The target was a BIG2 domain-containing protein from Streptomyces.

Target sequence: MHDLCVRSGTTVNVVLEPRVKSPWPQPRSSNPMLALVTSSATDSRGVTRVTVRAARTGTVTVTWGSQSAPLFTLRLSVAAYPVQ

Starting nanobody sequence: EVQLVESGGGLVQPGGSLRLSCAASGFTFSGSFMSWVRQAPGKGLEWVATIDSSGSFTDYVDSVKGRFTISRDNAKKSLYLQMNSLRAEDTAVYYCAKVSKDSPLAPFAYRGQGTLVTVSS

Predicted starting complex, target first:
């Protein structure tokens, strides 16, 4: 599990190194209302780039793989950000 | 069961406007976050905008802020995208998408057939 704190209204970029024998599965947000996976693409080298829009304050996880045996989990703590 | 039908696409000149519509059925529309996503020729899906169930919160990709407006009518089970100041880079097939925690193919597994928007230079 990897933890990040981010401000609401930002986009988080996740870069995943190629897996040896299989591609990364599509990620899933535990609450898309707080943080929405907005793109996921794998290049010809097998590098997977995922964007997550952190829309509202709260805690959310983004998980690659099955719920019972995840390959990777990103825990986002989304905090309010004063707009200038 | 989930059905989403997009309409309102067409050919428009740069600087022009279009209003896209999406008719929804087969789920509780008023309880769902809804998104517009688009796919340009030869490109992957790009998230465009999201609206919450009541319509009180909206969010947009930076490239469309100030030009596009997402809205909904829960009584008509309809989602809309008003697109103003259109540019060539807005050319794409636009999809209405239901946001779901349970989607096996995040982010936009539940989407319609799409409606084509062509902005000619």
């Amino acid at each position: 599990m990897h933890d990040l704190c981010v401000r609401s209204g930002t986009t988080v970029n996740v870069v995943l190194e190629p897996r040896v024998k299989s591609p990364w599965p599509q990620p899933r947000s535990s609450n898309p209302m707080l943080a929405l996976v907005t793109s996921s693409a794998t290049d010809s080298r097998g590098v997977t780039r995922v964007t997550v829009r952190a829309a509202r304050t709260g805690t959310v996880t983004v998980t690659w793989g099955s719920q019972s045996a995840p390959l990777f989990t990103l825990r986002l703590s989304v905090a309010a950000y004063p707009v200038q | 069961e989930v059905q989403l039908v997009e309409s309102g696409g067409g050919l428009v000149q740069p600087g022009g406007s279009l209003r896209l519509s999406c008719a929804a059925s087969g789920f509780t529309f008023s309880g769902s976050f809804m998104s517009w996503v688009r796919q340009a020729p030869g490109k992957g899906l790009e998230w465009v905008a999201t609206i919450d169930s009541s319509g009180s919160f909206t969010d947009y990709v930076d490239s469309v802020k100030g030009r596009f407006t997402i809205s909904r009518d829960n009584a008509k089970k309809s989602l809309y995208l008003q697109m103003n100041s259109l540019r060539a880079e807005d050319t794409a097939v636009y999809y209405c998408a239901k946001v779901s925690k349970d989607s096996p193919l995040a982010p936009f597994a539940y989407r319609g057939q799409g409606t084509l928007v062509t902005v000619s230079s």

All structures and changes in binding were predicted by computation, and none was confirmed experimentally.

In the first round, our calculations indicated that Phe57Tyr in CDR2 together with Lys101Trp in CDR3 (numbered sequentially along the chain) disfavored complex formation. The pair added a hydroxyl to one ring and replaced a flexible cation with a bulky indole. Neither the starting design nor the variant could be placed reliably on the target, so no contact explained the loss. The starting design remained the running best.

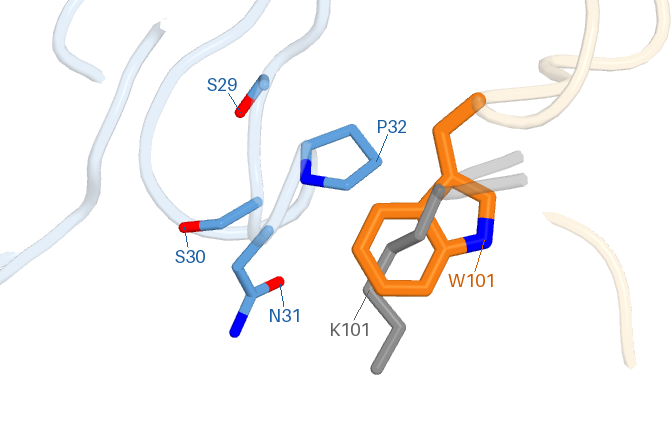
Lys101Trp is shown with the old side chain in gray, the new one in orange, and target Ser29, Ser30, Asn31 and Pro32 in blue. Each close-up shows one of several predicted models, with close polar atoms joined by dashes; the text counts only contacts that most of the models share.

In the second round, Ser103Glu with Ala106Ser probably left the binder holding the target just as tightly, according to the prediction. These substitutions gave CDR3 a negative charge and a new hydroxyl, but the binding orientation stayed uncertain and the pair was not retained.

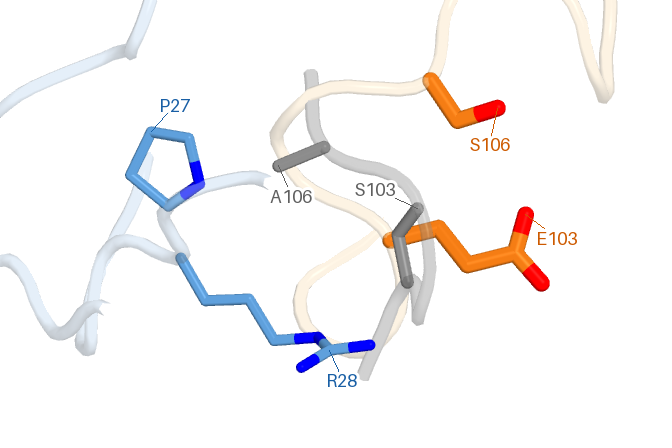
Ser103Glu and Ala106Ser are shown with target Pro27 and Arg28.

The Ser100Asp variant was next compared with the running best, and its predicted binding was judged equivalent. A short carboxylate in place of this CDR3 hydroxyl did not settle the position of the binder, and Ser100 was kept.

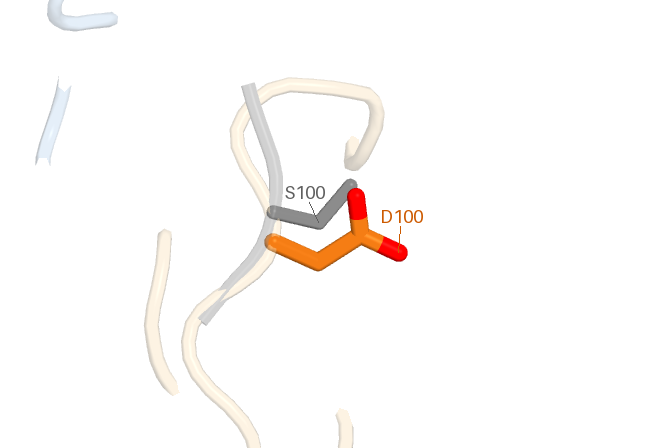
Ser100Asp is shown with no target residue near enough to draw.

The computed effect of Val99Ile on binding was neutral. This conservative substitution added one carbon to a branched CDR3 side chain, left the interface undefined and was not carried forward.

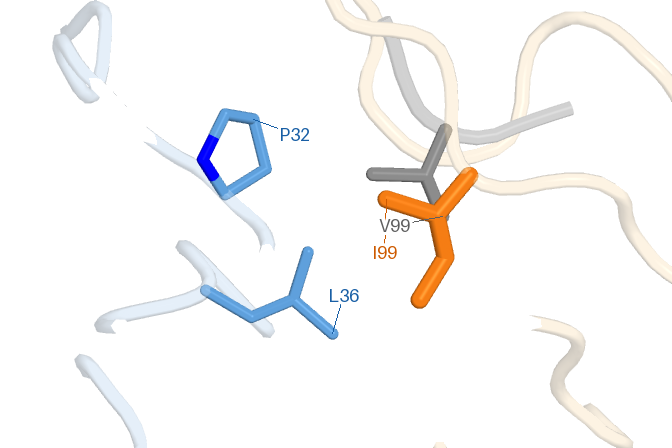
Val99Ile is shown with target Pro32 and Leu36.

Our reading of Phe108Ile, in the fifth round, was a probable loss in predicted affinity. A flat aromatic ring in CDR3 gave way to a smaller, β-branched group. The models were too uncertain to identify a lost contact, and Phe108 stayed.

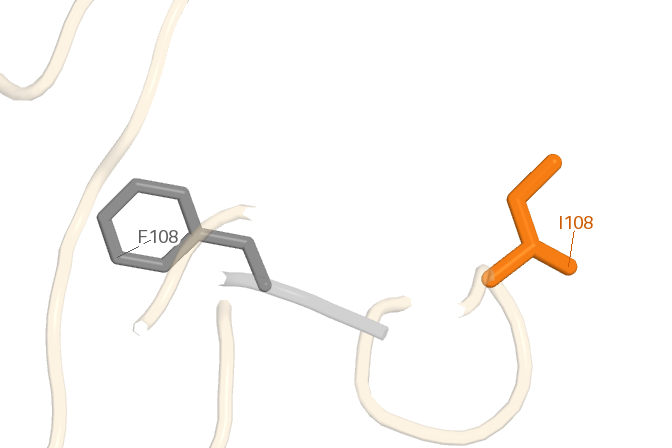
Phe108Ile is shown with the earlier binder superimposed on the new pose and no target residue in range.

Val99Tyr was predicted to weaken binding and was set aside. Since isoleucine had been tolerated here, the larger phenolic side chain may have exceeded the available space, although no dependable structure supported this inference.

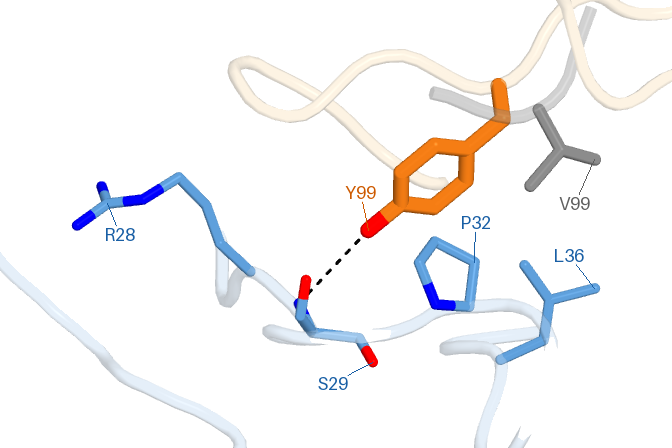
Val99Tyr is shown with target Arg28, Ser29, Pro32 and Leu36.

In the seventh round, our calculations indicated that Asp52Gln disfavored complex formation. The substitution both neutralized and lengthened a CDR2 side chain, and with the interface unresolved these effects could not be separated. Asp52 was retained.

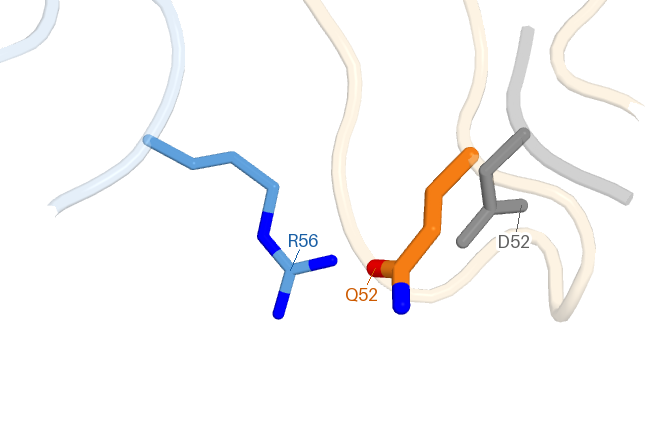
Asp52Gln is shown with target Arg56.

Asp59Glu in CDR2 with Ser103Asn in CDR3 probably left the modelled binder attached less tightly. The acid grew longer and the hydroxyl became an amide, but the uncertain geometry implicated neither in particular. Both were dropped.

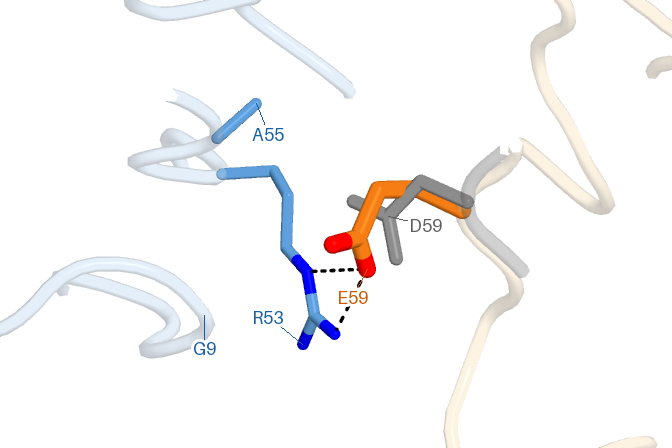
Asp59Glu is shown with target Gly9, Arg53 and Ala55.

The variant combining Phe57Tyr and Ala106Ser was assessed against the running best, and its predicted binding was judged worse. Tyr57 had now appeared in two unfavorable pairs, suggesting a cost to its hydroxyl, but it had not been tested alone and its contacts were unknown. The running best was unchanged.

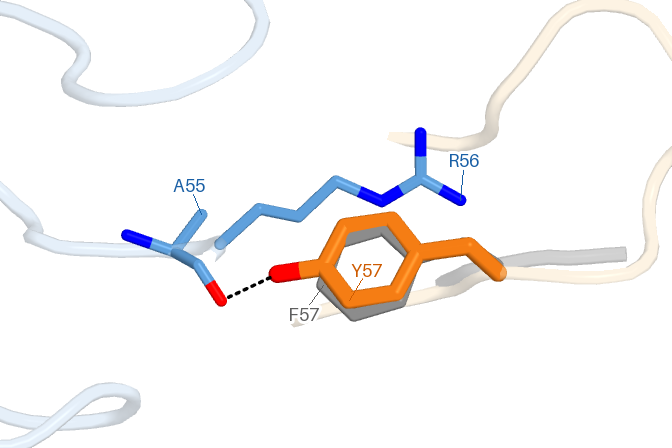
Phe57Tyr is shown with target Ala55 and Arg56.

In the tenth round, the computed effect of Phe57Val with Phe108Tyr was a reduction in binding. One phenylalanine lost its ring while the other became more polar. No trustworthy arrangement of the complex showed which mattered, and neither substitution was kept.

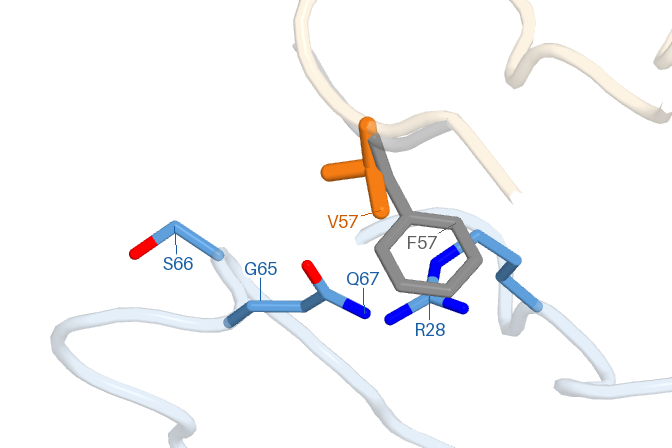
Phe57Val is shown with target Arg28, Gly65, Ser66 and Gln67, the earlier binder being overlaid on the new pose.

Our reading of Phe108Leu was that it probably made no real difference to predicted affinity, and it was not adopted. The contrast with isoleucine suggested that shape mattered more than aromaticity here, since leucine, like phenylalanine, is unbranched at the β-carbon. The contacts again could not be assigned.

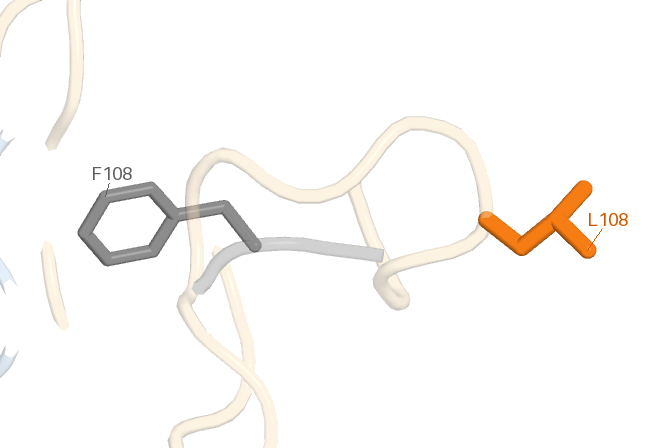
Phe108Leu is shown with the earlier binder overlaid on the new pose and no target residue close enough to draw.

Val99Trp with Lys101Ser was predicted to weaken binding, leaving the starting design as the running best. The result agreed with a poor tolerance of large aromatics at position 99, although removal of the lysine could also have contributed and the binding mode remained unclear.

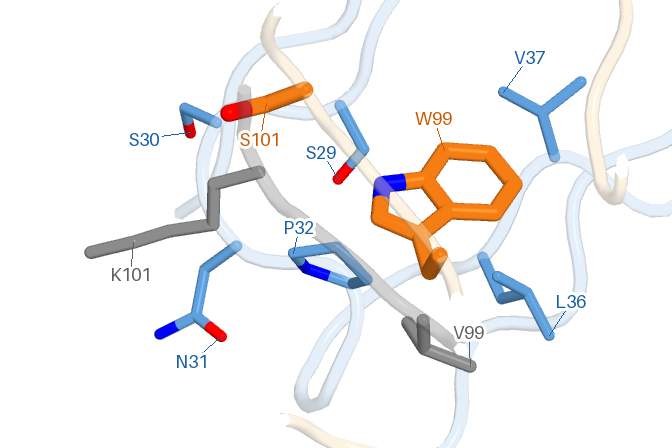
Val99Trp and Lys101Ser are shown with target Ser29 to Pro32, Leu36 and Val37.

In the thirteenth round, our calculations indicated that Ser103Glu alone strongly favored complex formation, and this variant became the running best. The binder could now be positioned with confidence, yet Glu103 only grazed target Arg28. Attraction between their opposite charges was plausible, but so slight a contact did not explain so large a gain. Because the same substitution had been neutral alongside Ala106Ser, the serine at position 106 appeared to have cancelled its benefit.

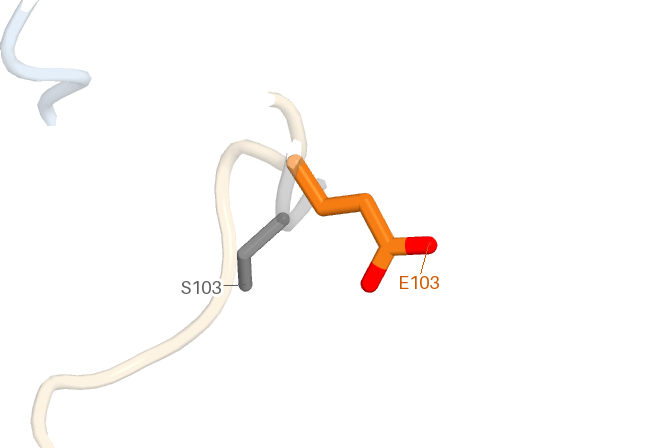
Ser103Glu is shown with no target residue within drawing distance.

Added to this design, Lys101Gln with Pro104Tyr probably left the modelled binder holding the target more tightly, and both were carried forward. Whereas Lys101 had rested against target Pro32, Gln101 lay along target Arg28 and Ser29 and formed a hydrogen bond to the Ser29 backbone. Pro104 had sat against target Gln26, which Tyr104 only brushed. Elsewhere, binder Glu103 gained a main-chain hydrogen bond with the backbone of target Gln26, while binder Val99 lost contact with target Pro32. A neutral amide suits exposed loop backbone, and the new hydrogen bonds may have outweighed the lost packing, but neither substitution could be credited separately.

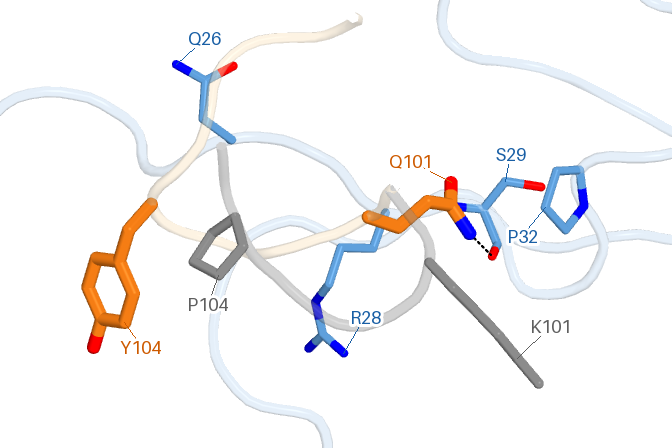
Lys101Gln and Pro104Tyr are shown with target Gln26, Arg28, Ser29 and Pro32, the earlier binder being superimposed on the new pose.

The variant adding Thr50Met and Asp102Asn was compared with the new running best, and its predicted binding was judged equivalent. In CDR2, Met50 leaned on target Leu36 as threonine had, while in CDR3, Asn102 remained as marginal to target Gln26 and Arg28 as aspartate had been. Neither reached a new partner, which may explain the result, and the pair was not kept.

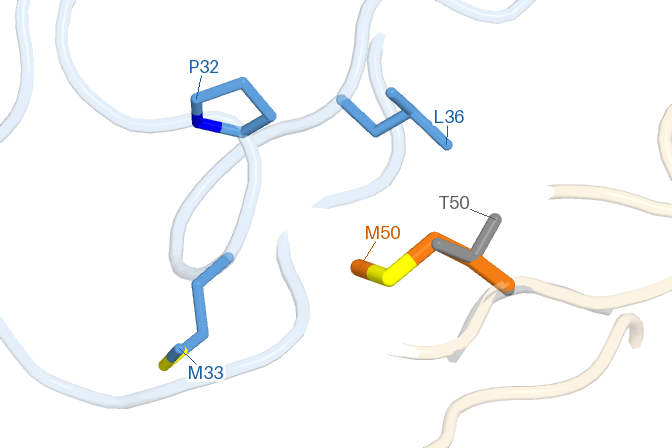
Thr50Met is shown with target Pro32, Met33 and Leu36.

The computed effect of Phe33Met in CDR1, judged against the running best, was an improvement in binding, and the substitution was retained. Like the phenylalanine before it, binder Met33 nestled against Pro32 and Met33 of the target, while framework Trp47 of the binder lost its contact with target Leu36. A flexible thioether may have fitted this nonpolar loop patch better than a rigid ring, although the contacts alone did not account for the gain.

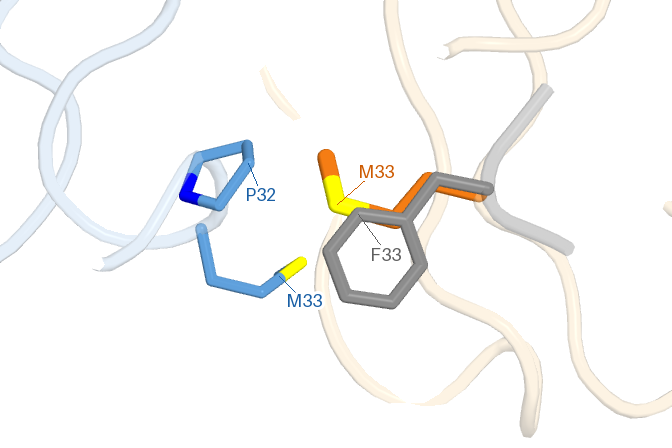
Phe33Met in the binder is shown with Pro32 and Met33 of the target.

The best design overall thus carried Phe33Met, Lys101Gln, Ser103Glu and Pro104Tyr. It had a confidently modelled interface and was predicted to bind far better than the starting design.

Final nanobody sequence: EVQLVESGGGLVQPGGSLRLSCAASGFTFSGSMMSWVRQAPGKGLEWVATIDSSGSFTDYVDSVKGRFTISRDNAKKSLYLQMNSLRAEDTAVYYCAKVSQDEYLAPFAYRGQGTLVTVSS

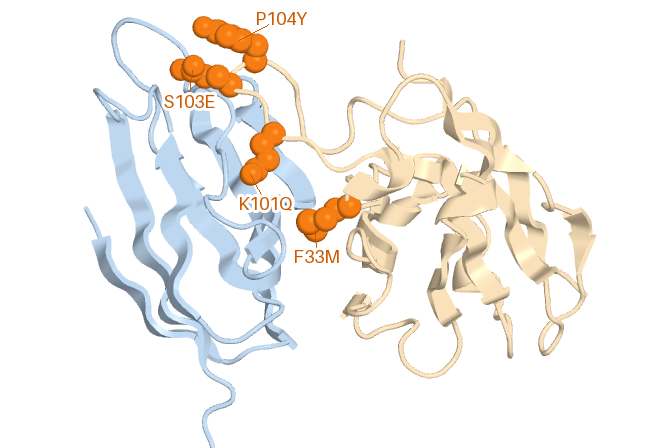
The whole final complex is shown with the target in pale blue, the binder in pale orange and the side chains that differ from the start as orange spheres.

Taken together, the predictions favored a binder that met the target loop from Pro25 to Ser29 with polar CDR3 residues. Glutamate at position 103 had the strongest support, and in the final model it lay against target Pro25 and Gly65 while its backbone bonded to that of target Gln26. Glutamine at 101, supported only together with tyrosine at 104, supplied the hydrogen bond to target Ser29. Beside this loop, the nonpolar target Pro32 and Met33 were better served by methionine than by phenylalanine at binder position 33.

Unchanged residues carried the rest of the modelled interface. Binder Pro107 covered the target strand from Val37 to Ser40, with binder Phe108 and Trp47 against target Thr38. In CDR2, Thr50 met target Leu36, Asp52 met target Met33, and Phe57 met target Ala55 and Arg56. Target Arg53 was matched by acidic side chains, forming salt bridges with binder Asp59 and Asp62 as well as a hydrogen bond to the backbone of binder Tyr60, despite the nearby positive charge of binder Lys65.

The predictions also favored keeping a modest aliphatic residue at binder position 99, phenylalanine or leucine at 108, aspartate at 52 and probably alanine at 106. They argued against Val99Tyr, Phe108Ile and Asp52Gln individually, and against changes at 57 and 59 only in combination with others. These preferences were less secure, because they came largely from designs whose placement on the target was uncertain.